# Side-chain replacements in a minibinder against a YCII-related protein

The target was a YCII-related domain-containing protein from the Terrabacteria group.

Target sequence: MALFIVQLRFTDNERRLRVRPKHREYLASLHAAGKLVTAGPWVDDTGALLIYNVADEAELRRLLADDPYTPEDVYEIAELREWRPLFPLSAAGTSSPPSPSSGNAPSPAGQ

Starting binder sequence: SEEERRNRAIVLAFQQIDYYRRQIRRNPDKAEEYFGRYIAAINYLRRVGGDPTPKNEFKVAERVRAKIEAAAQ

In silico complex, binder last:
């Protein structure tokens, strides 16, 4: 596995905002699959940072090509680099692996 | 291996697509020259087999072409 930083610079705000719900659904699917560590726009909304967890750059480039933003021409790649975190990326809380509770199907989050 | 060589070619094609698209935006006086190289990179990606990649990149190329033509008016 390899970790990549991708920075986007947004180039067409009106079209981007129109497609953003689909883009965010796509990012959520990558996050659930373990392919996206985190993502978010800069505070001034001029671009975004994404951190990917993928096999290699070829996979990263295919995931970018599948992003709903890409065919709409609403960004440029400002930076794309493999990186090595100094500290492990971990879920909040470093508890030992828990034993599952009885009946452990969680309630569906939001119907 | 053949798979590793293919993956390197896919990465190279995407790097060239990104680089020449950026050069078009940054160098409008050379946009026609860079557009030719940009299209060549997309065609190379199609040959090395990046799915669904060629469709999306050609769609972006159409938008880029329109911007070049508008700037020449």
């Amino acid at each position: 596995m390899a970790l990549f930083i991708v920075q986007l610079r947004f180039t067409d705000n009106e079209r981007r905002l129109r497609v953003r719900p689909k883009h965010r659904e796509y990012l959520a699917s990558l996050h659930a699959a373990g392919k996206l560590v985190t993502a978010g726009p800069w505070v001034d909304d001029t671009g975004a940072l994404l951190i990917y967890n993928v096999a290699d750059e070829a996979e990263l480039r295919r995931l970018l090509a599948d992003d709903p933003y890409t065919p709409e021409d609403v960004y440029e790649i400002a930076e794309l680099r493999e990186w090595r975190p100094l500290f492990p990326l971990s879920a909040a809380g470093t508890s030992s692996p828990p034993s599952p509770s009885s009946g452990n199907a969680p309630s569906p989050a939001g119907q | 291996s053949e798979e590793e060589r293919r993956n390197r070619a896919i990465v190279l094609a995407f790097q060239q697509i990104d680089y020449y698209r950026r050069q078009i935006r940054r160098n409008p006086d050379k946009a026609e020259e860079y557009f030719g190289r940009y299209i060549a990179a997309i065609n190379y990606l199609r040959r090395v087999g990046g799915d669904p990649t060629p469709k999306n990149e050609f769609k972006v190329a159409e938008r880029v072409r329109a911007k070049i033509e508008a700037a020449a008016q």

All structures and binding changes described here were computed predictions, not experimental observations.

## 1. R25Y

The binder carrying R25Y, in helix 1, was predicted to bind far worse than the starting design. R25 had formed salt bridges with target D73 and E76, whereas the variant could not be placed reliably. The bulky tyrosine ring may have fitted this acidic patch poorly.

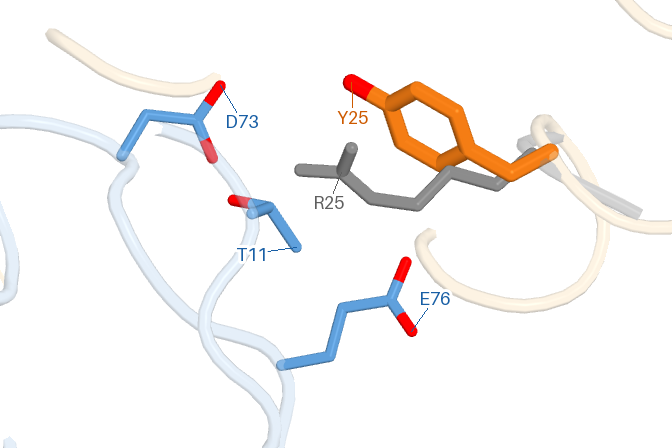
R25Y laid onto the earlier pose, with the old side chain gray, the new one orange, and target T11, D73 and E76 blue. Only one of the repeated predictions is pictured each time, with dashes for its possible hydrogen bonds; the text counts only contacts that most of the models share.

## 2. D51Q

The loop replacement D51Q was essentially neutral for predicted binding. D51 had only grazed target R62, and glutamine packed against it. The closer contact brought no evident benefit, and D51 was retained.

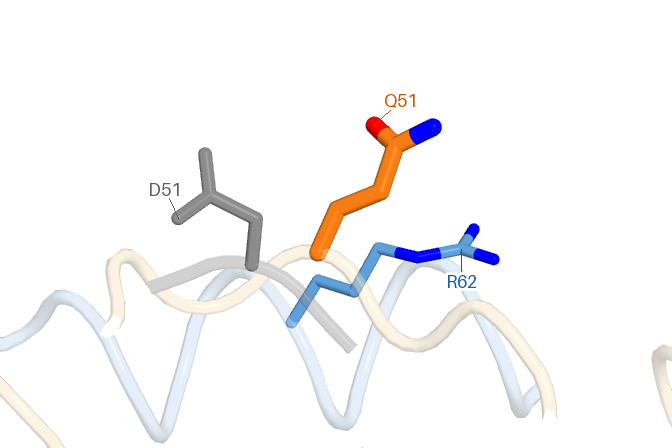
D51Q beside target R62.

## 3. E57G

When E57G was made in helix 3, modelled binding became far worse. Binder E57 had scarcely reached target T70, yet the variant had no dependable pose. So slight a contact explained little, and glycine may instead have destabilized the helix.

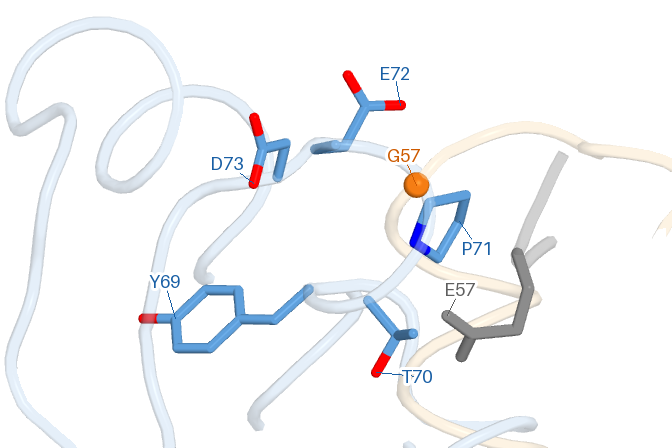
E57G laid onto the earlier pose, near target T70, P71 and D73.

## 4. R26Q

The binder carrying R26Q, in helix 1, roughly matched the starting design in predicted binding. Glutamine removed a positive charge near target R9 but made no lasting contact itself. That repulsion apparently cost little, and R26 stayed.

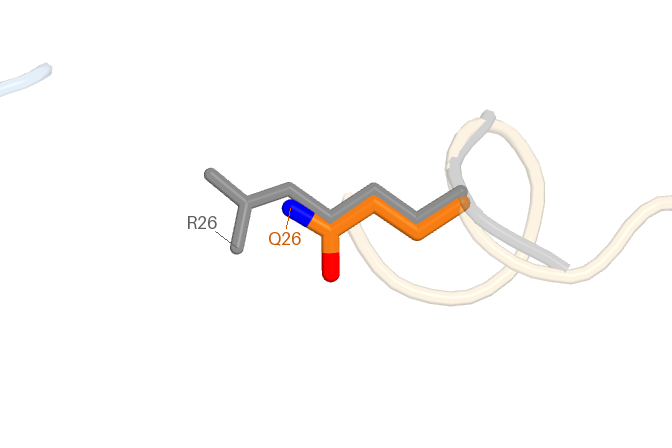
R26Q, with the old binder laid onto the new pose.

## 5. K67E

K67E, in helix 3, had little effect on computed binding and was not kept. The charge reversal removed a salt bridge to target D73, and the pose shifted. Binder R25 lost target E76, while binder I10 gained packing on target A58 and binder R26 left the like-charged target R9. These changes may have offset one another.

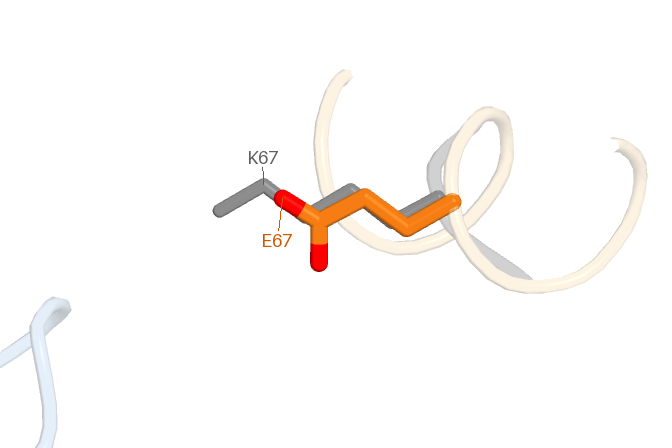
K67E, with the old binder laid onto the new pose.

## 6. F14V

With F14V in helix 1, the binder was expected to bind far worse. F14 had rested against target R61 and A65, and no credible complex emerged with valine. A short, branched side chain probably could not cover the surface offered by the arginine's aliphatic stem and the alanine's methyl group.

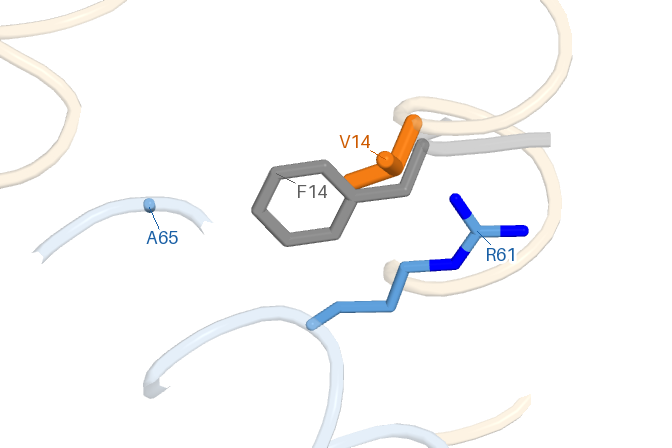
F14V with target R61 and A65.

## 7. R25H/D51Q

The binder carrying R25H/D51Q fell far below the starting design in predicted binding. The replacements altered the helix 1 partner of target D73 and E76 and the loop residue near target R62, leaving no reliable pose. D51Q alone had been neutral, but this step could not separate an effect of histidine from an effect of the combination.

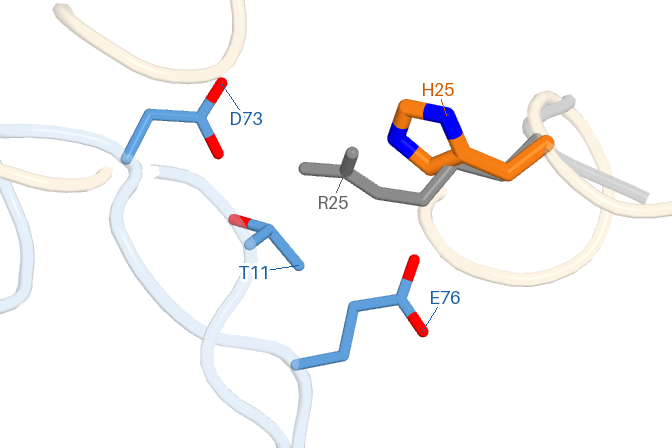
R25H laid onto the earlier pose, with target T11, D73 and E76.

## 8. F14Q/Q15Y

F14Q/Q15Y, in helix 1, was strongly unfavorable for modelled binding. Binder F14 had packed on target R61 and A65, while binder Q15 had brushed target E57 and R61. The variant's placement was uncertain. Loss of the phenyl ring was a plausible cause, given F14V, although the tyrosine could also have contributed.

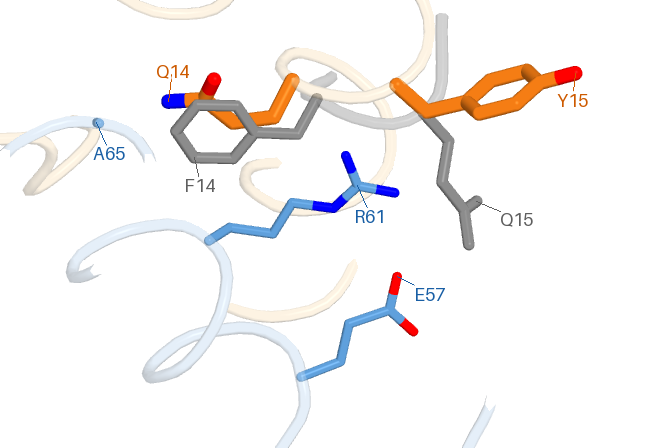
F14Q/Q15Y with target E57, R61 and A65.

## 9. R25H

When R25H was made alone, predicted binding stayed about level, and R25 was retained. Histidine only grazed target D73, so the arginine's salt bridges appeared dispensable. Both replacements of step 7 were thus tolerated separately, and the contacts did not explain their joint failure.

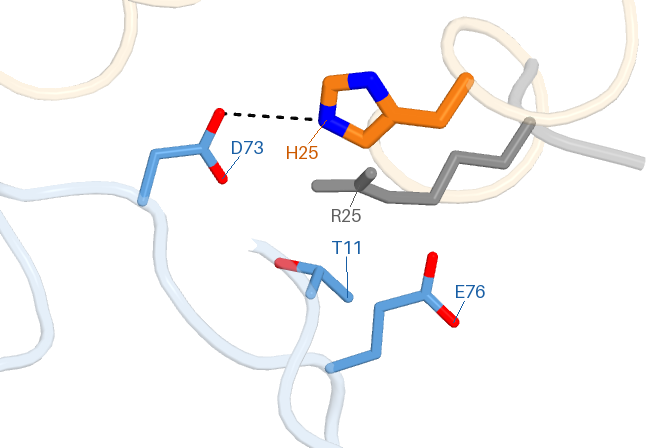
R25H with target T11, D73 and E76.

## 10. T53V

The binder carrying T53V, in helix 3, outperformed the starting design in predicted binding and became the best design so far. T53 had lightly touched target A65, and valine made no persistent contact, but the pose shifted. Binder I10 and V11 gained packing on target A58 and R61, respectively, and binder R21 hydrogen-bonded to the backbone of target T70. Binder R25 lost target E76, and binder R26 moved away from target R9. The benefit was probably indirect, arising from how the helices were seated.

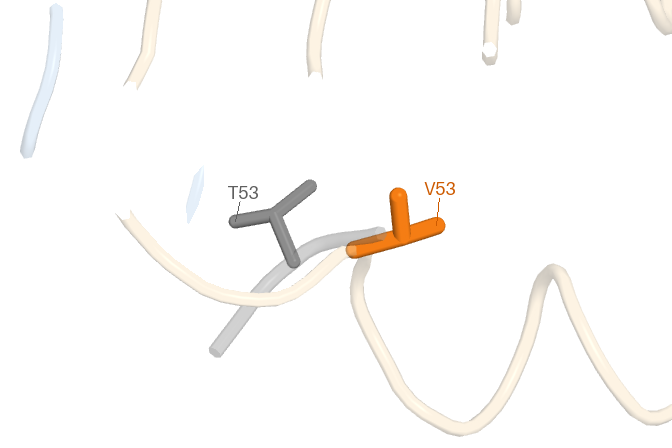
T53V, with the old binder laid onto the new pose.

## 11. I10W/R25P

Added to the T53V design, I10W/R25P was highly unfavorable for computed binding. In helix 1, I10 had packed on target A58, and R25 had lain against target R15 and formed a salt bridge with target D73. No trustworthy pose remained. Proline may have broken the helix, or tryptophan crowded the interface, but neither was tested alone.

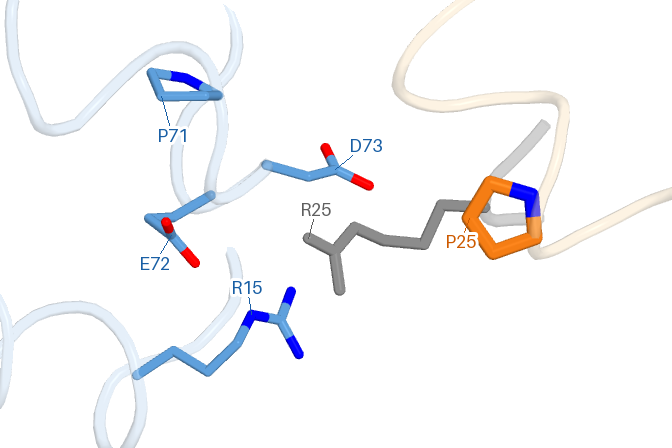
R25P laid onto the earlier pose, with target R15, P71, E72 and D73.

## 12. V11H

With V11H in helix 1, the binder was predicted to bind far worse. Valine had nestled against target E57, A58 and R61, whereas the histidine variant found no convincing position. A larger, more polar side chain probably suited this close packing poorly.

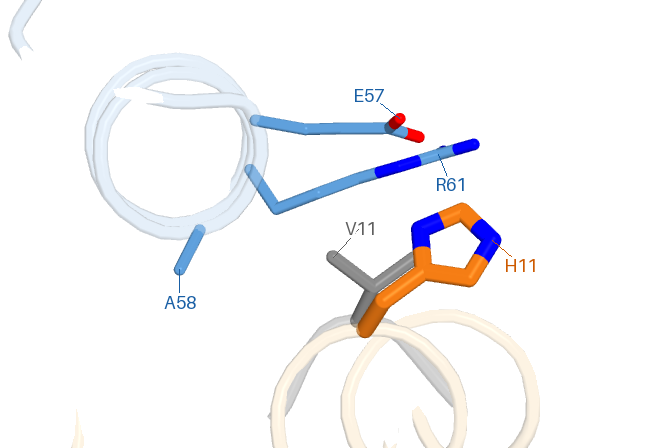
V11H with target E57, A58 and R61.

## 13. G49E

The binder carrying G49E, in helix 2, underperformed the best design so far in modelled binding. Glutamate formed a salt bridge with target R62, which glycine had hardly touched. However, binder P54 lost its packing on target A65, and binder N56 lost both packing on target P71 and a hydrogen bond to the backbone of target D67. These losses seemingly outweighed the new charge pair.

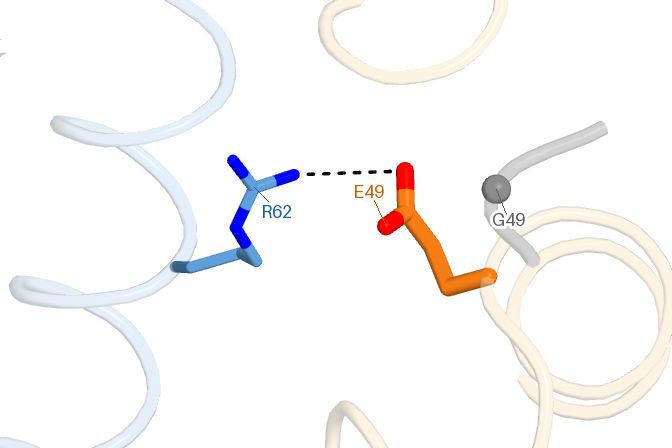
G49E beside target R62.

## 14. D18R

D18R, in helix 1, was very unfavorable for predicted binding. D18 had only skimmed target T70, while arginine found no steady partner and the binder adopted a different pose. The lost contact explained little, although a positive charge may have been repelled by nearby target arginines.

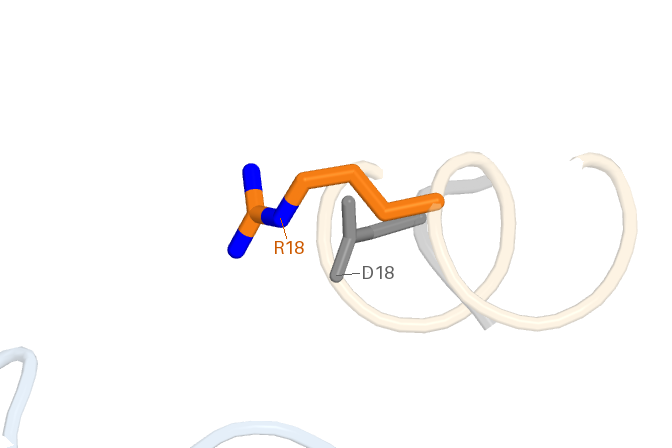
D18R, with the old binder laid onto the new pose.

## 15. R21H/V60R

When R21H/V60R was added to T53V, predicted binding became far better, making this the best design so far. In helix 1, R21 had contacted target P71 and the backbone of T70, whereas H21 hydrogen-bonded to target D73 and packed on target E76. In helix 3, V60 had packed only on target P71, while the longer R60 lay across target T70, P71 and D73, where its charge plausibly suited the acidic surroundings.

As the pose shifted, binder D18 formed a salt bridge with target R61, and binder R22 and R25 packed on target E76 and T11, respectively. Binder N7, I10 and V11 lost their respective contacts with target D56, A58 and R61. Neither replacement could be credited individually.

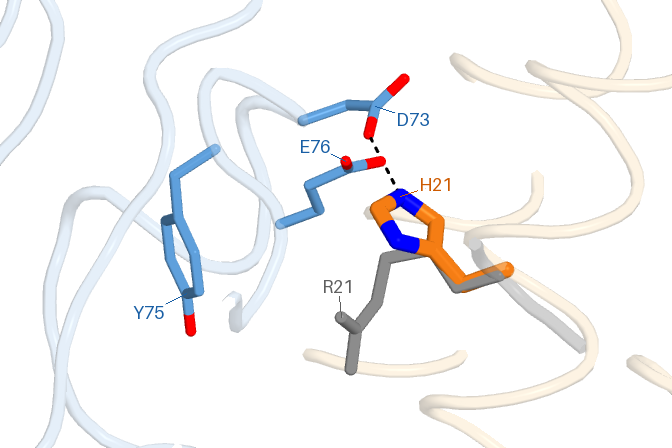
R21H with target D73, Y75 and E76, the old binder laid onto the new pose.

## 16. V11R

The binder carrying V11R fell below the new best design in computed binding. Valine had packed on target E57 and A58, but arginine kept only the E57 contact and formed no salt bridge. As with V11H, the site appeared to prefer a compact nonpolar residue.

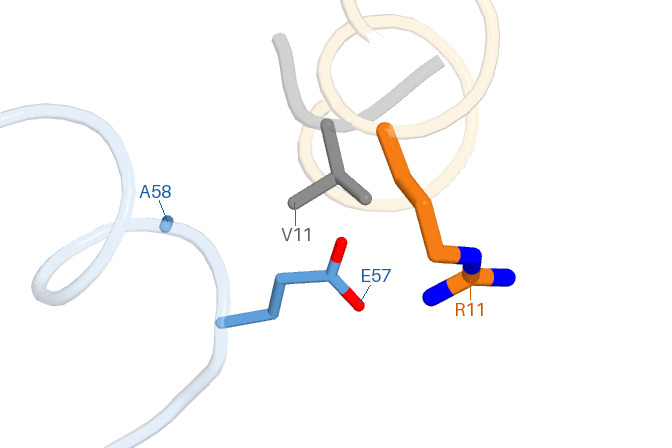
V11R with target E57 and A58.

## 17. E57Y

E57Y, in binder helix 3, was roughly neutral for predicted binding and was not adopted. Tyrosine turned marginal contacts with target A65 and T70 into packing. Meanwhile, binder F14 exchanged target A65 for R62, and binder N7 lost target A58. This tolerance suggested that E57G had suffered from glycine's flexibility more than from the lost charge.

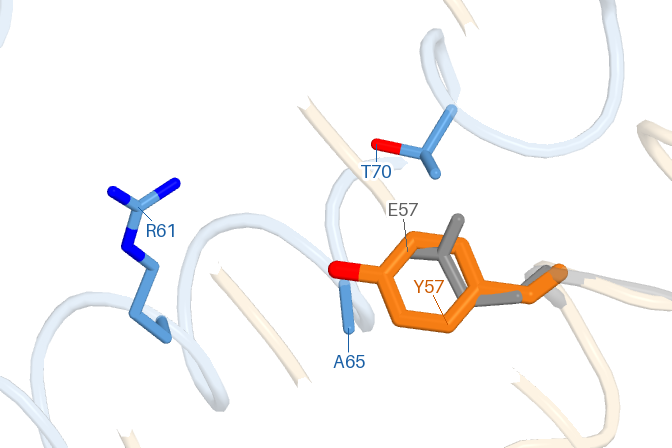
E57Y with target R61, A65 and T70.

## 18. Y44S

With Y44S in helix 2, the binder was expected to bind about equally well. Neither residue made lasting contact with the target, which probably explained the indifference. Y44 was retained.

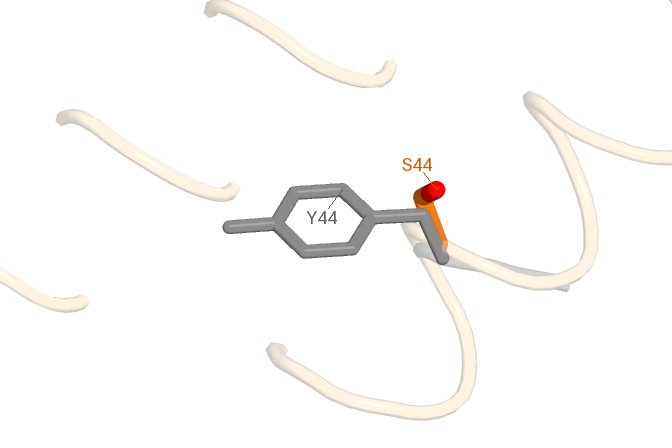
Y44S in close-up.

## The best design and the target's preferences

The best design overall carried R21H/T53V/V60R. It was predicted to bind far better than the starting design, with a confidently modelled interface.

Final binder sequence: SEEERRNRAIVLAFQQIDYYHRQIRRNPDKAEEYFGRYIAAINYLRRVGGDPVPKNEFKRAERVRAKIEAAAQ

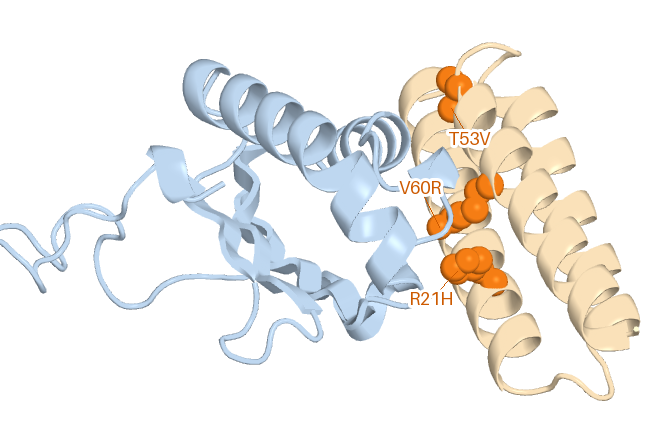
The final complex, with the target pale blue, the binder pale orange and the side chains of R21H/T53V/V60R as orange spheres.

Against the target helix bearing E57, A58, R61 and A65, the predictions favored a compact nonpolar side chain at binder position 11, a phenyl ring at 14 and an acidic residue at 18. Against target T70 to E76, they favored a hydrogen-bonding histidine at binder position 21 together with a long, positive arginine at 60. Valine at binder position 53 appeared to help indirectly.

Binder N56 and K59 packed on target P71, and binder R63 paired with target E72, although these positions were never varied. Binder K67 formed salt bridges with target D12 and D73, but had tolerated charge reversal in the starting design.

The predictions disfavored large polar residues at binder position 11, loss of the ring at 14, arginine at 18, tyrosine at 25, glutamate at 49 and glycine at 57. An added salt bridge or packing contact did not by itself ensure better predicted binding, and both improvements came with a shift in how the whole binder sat on the target.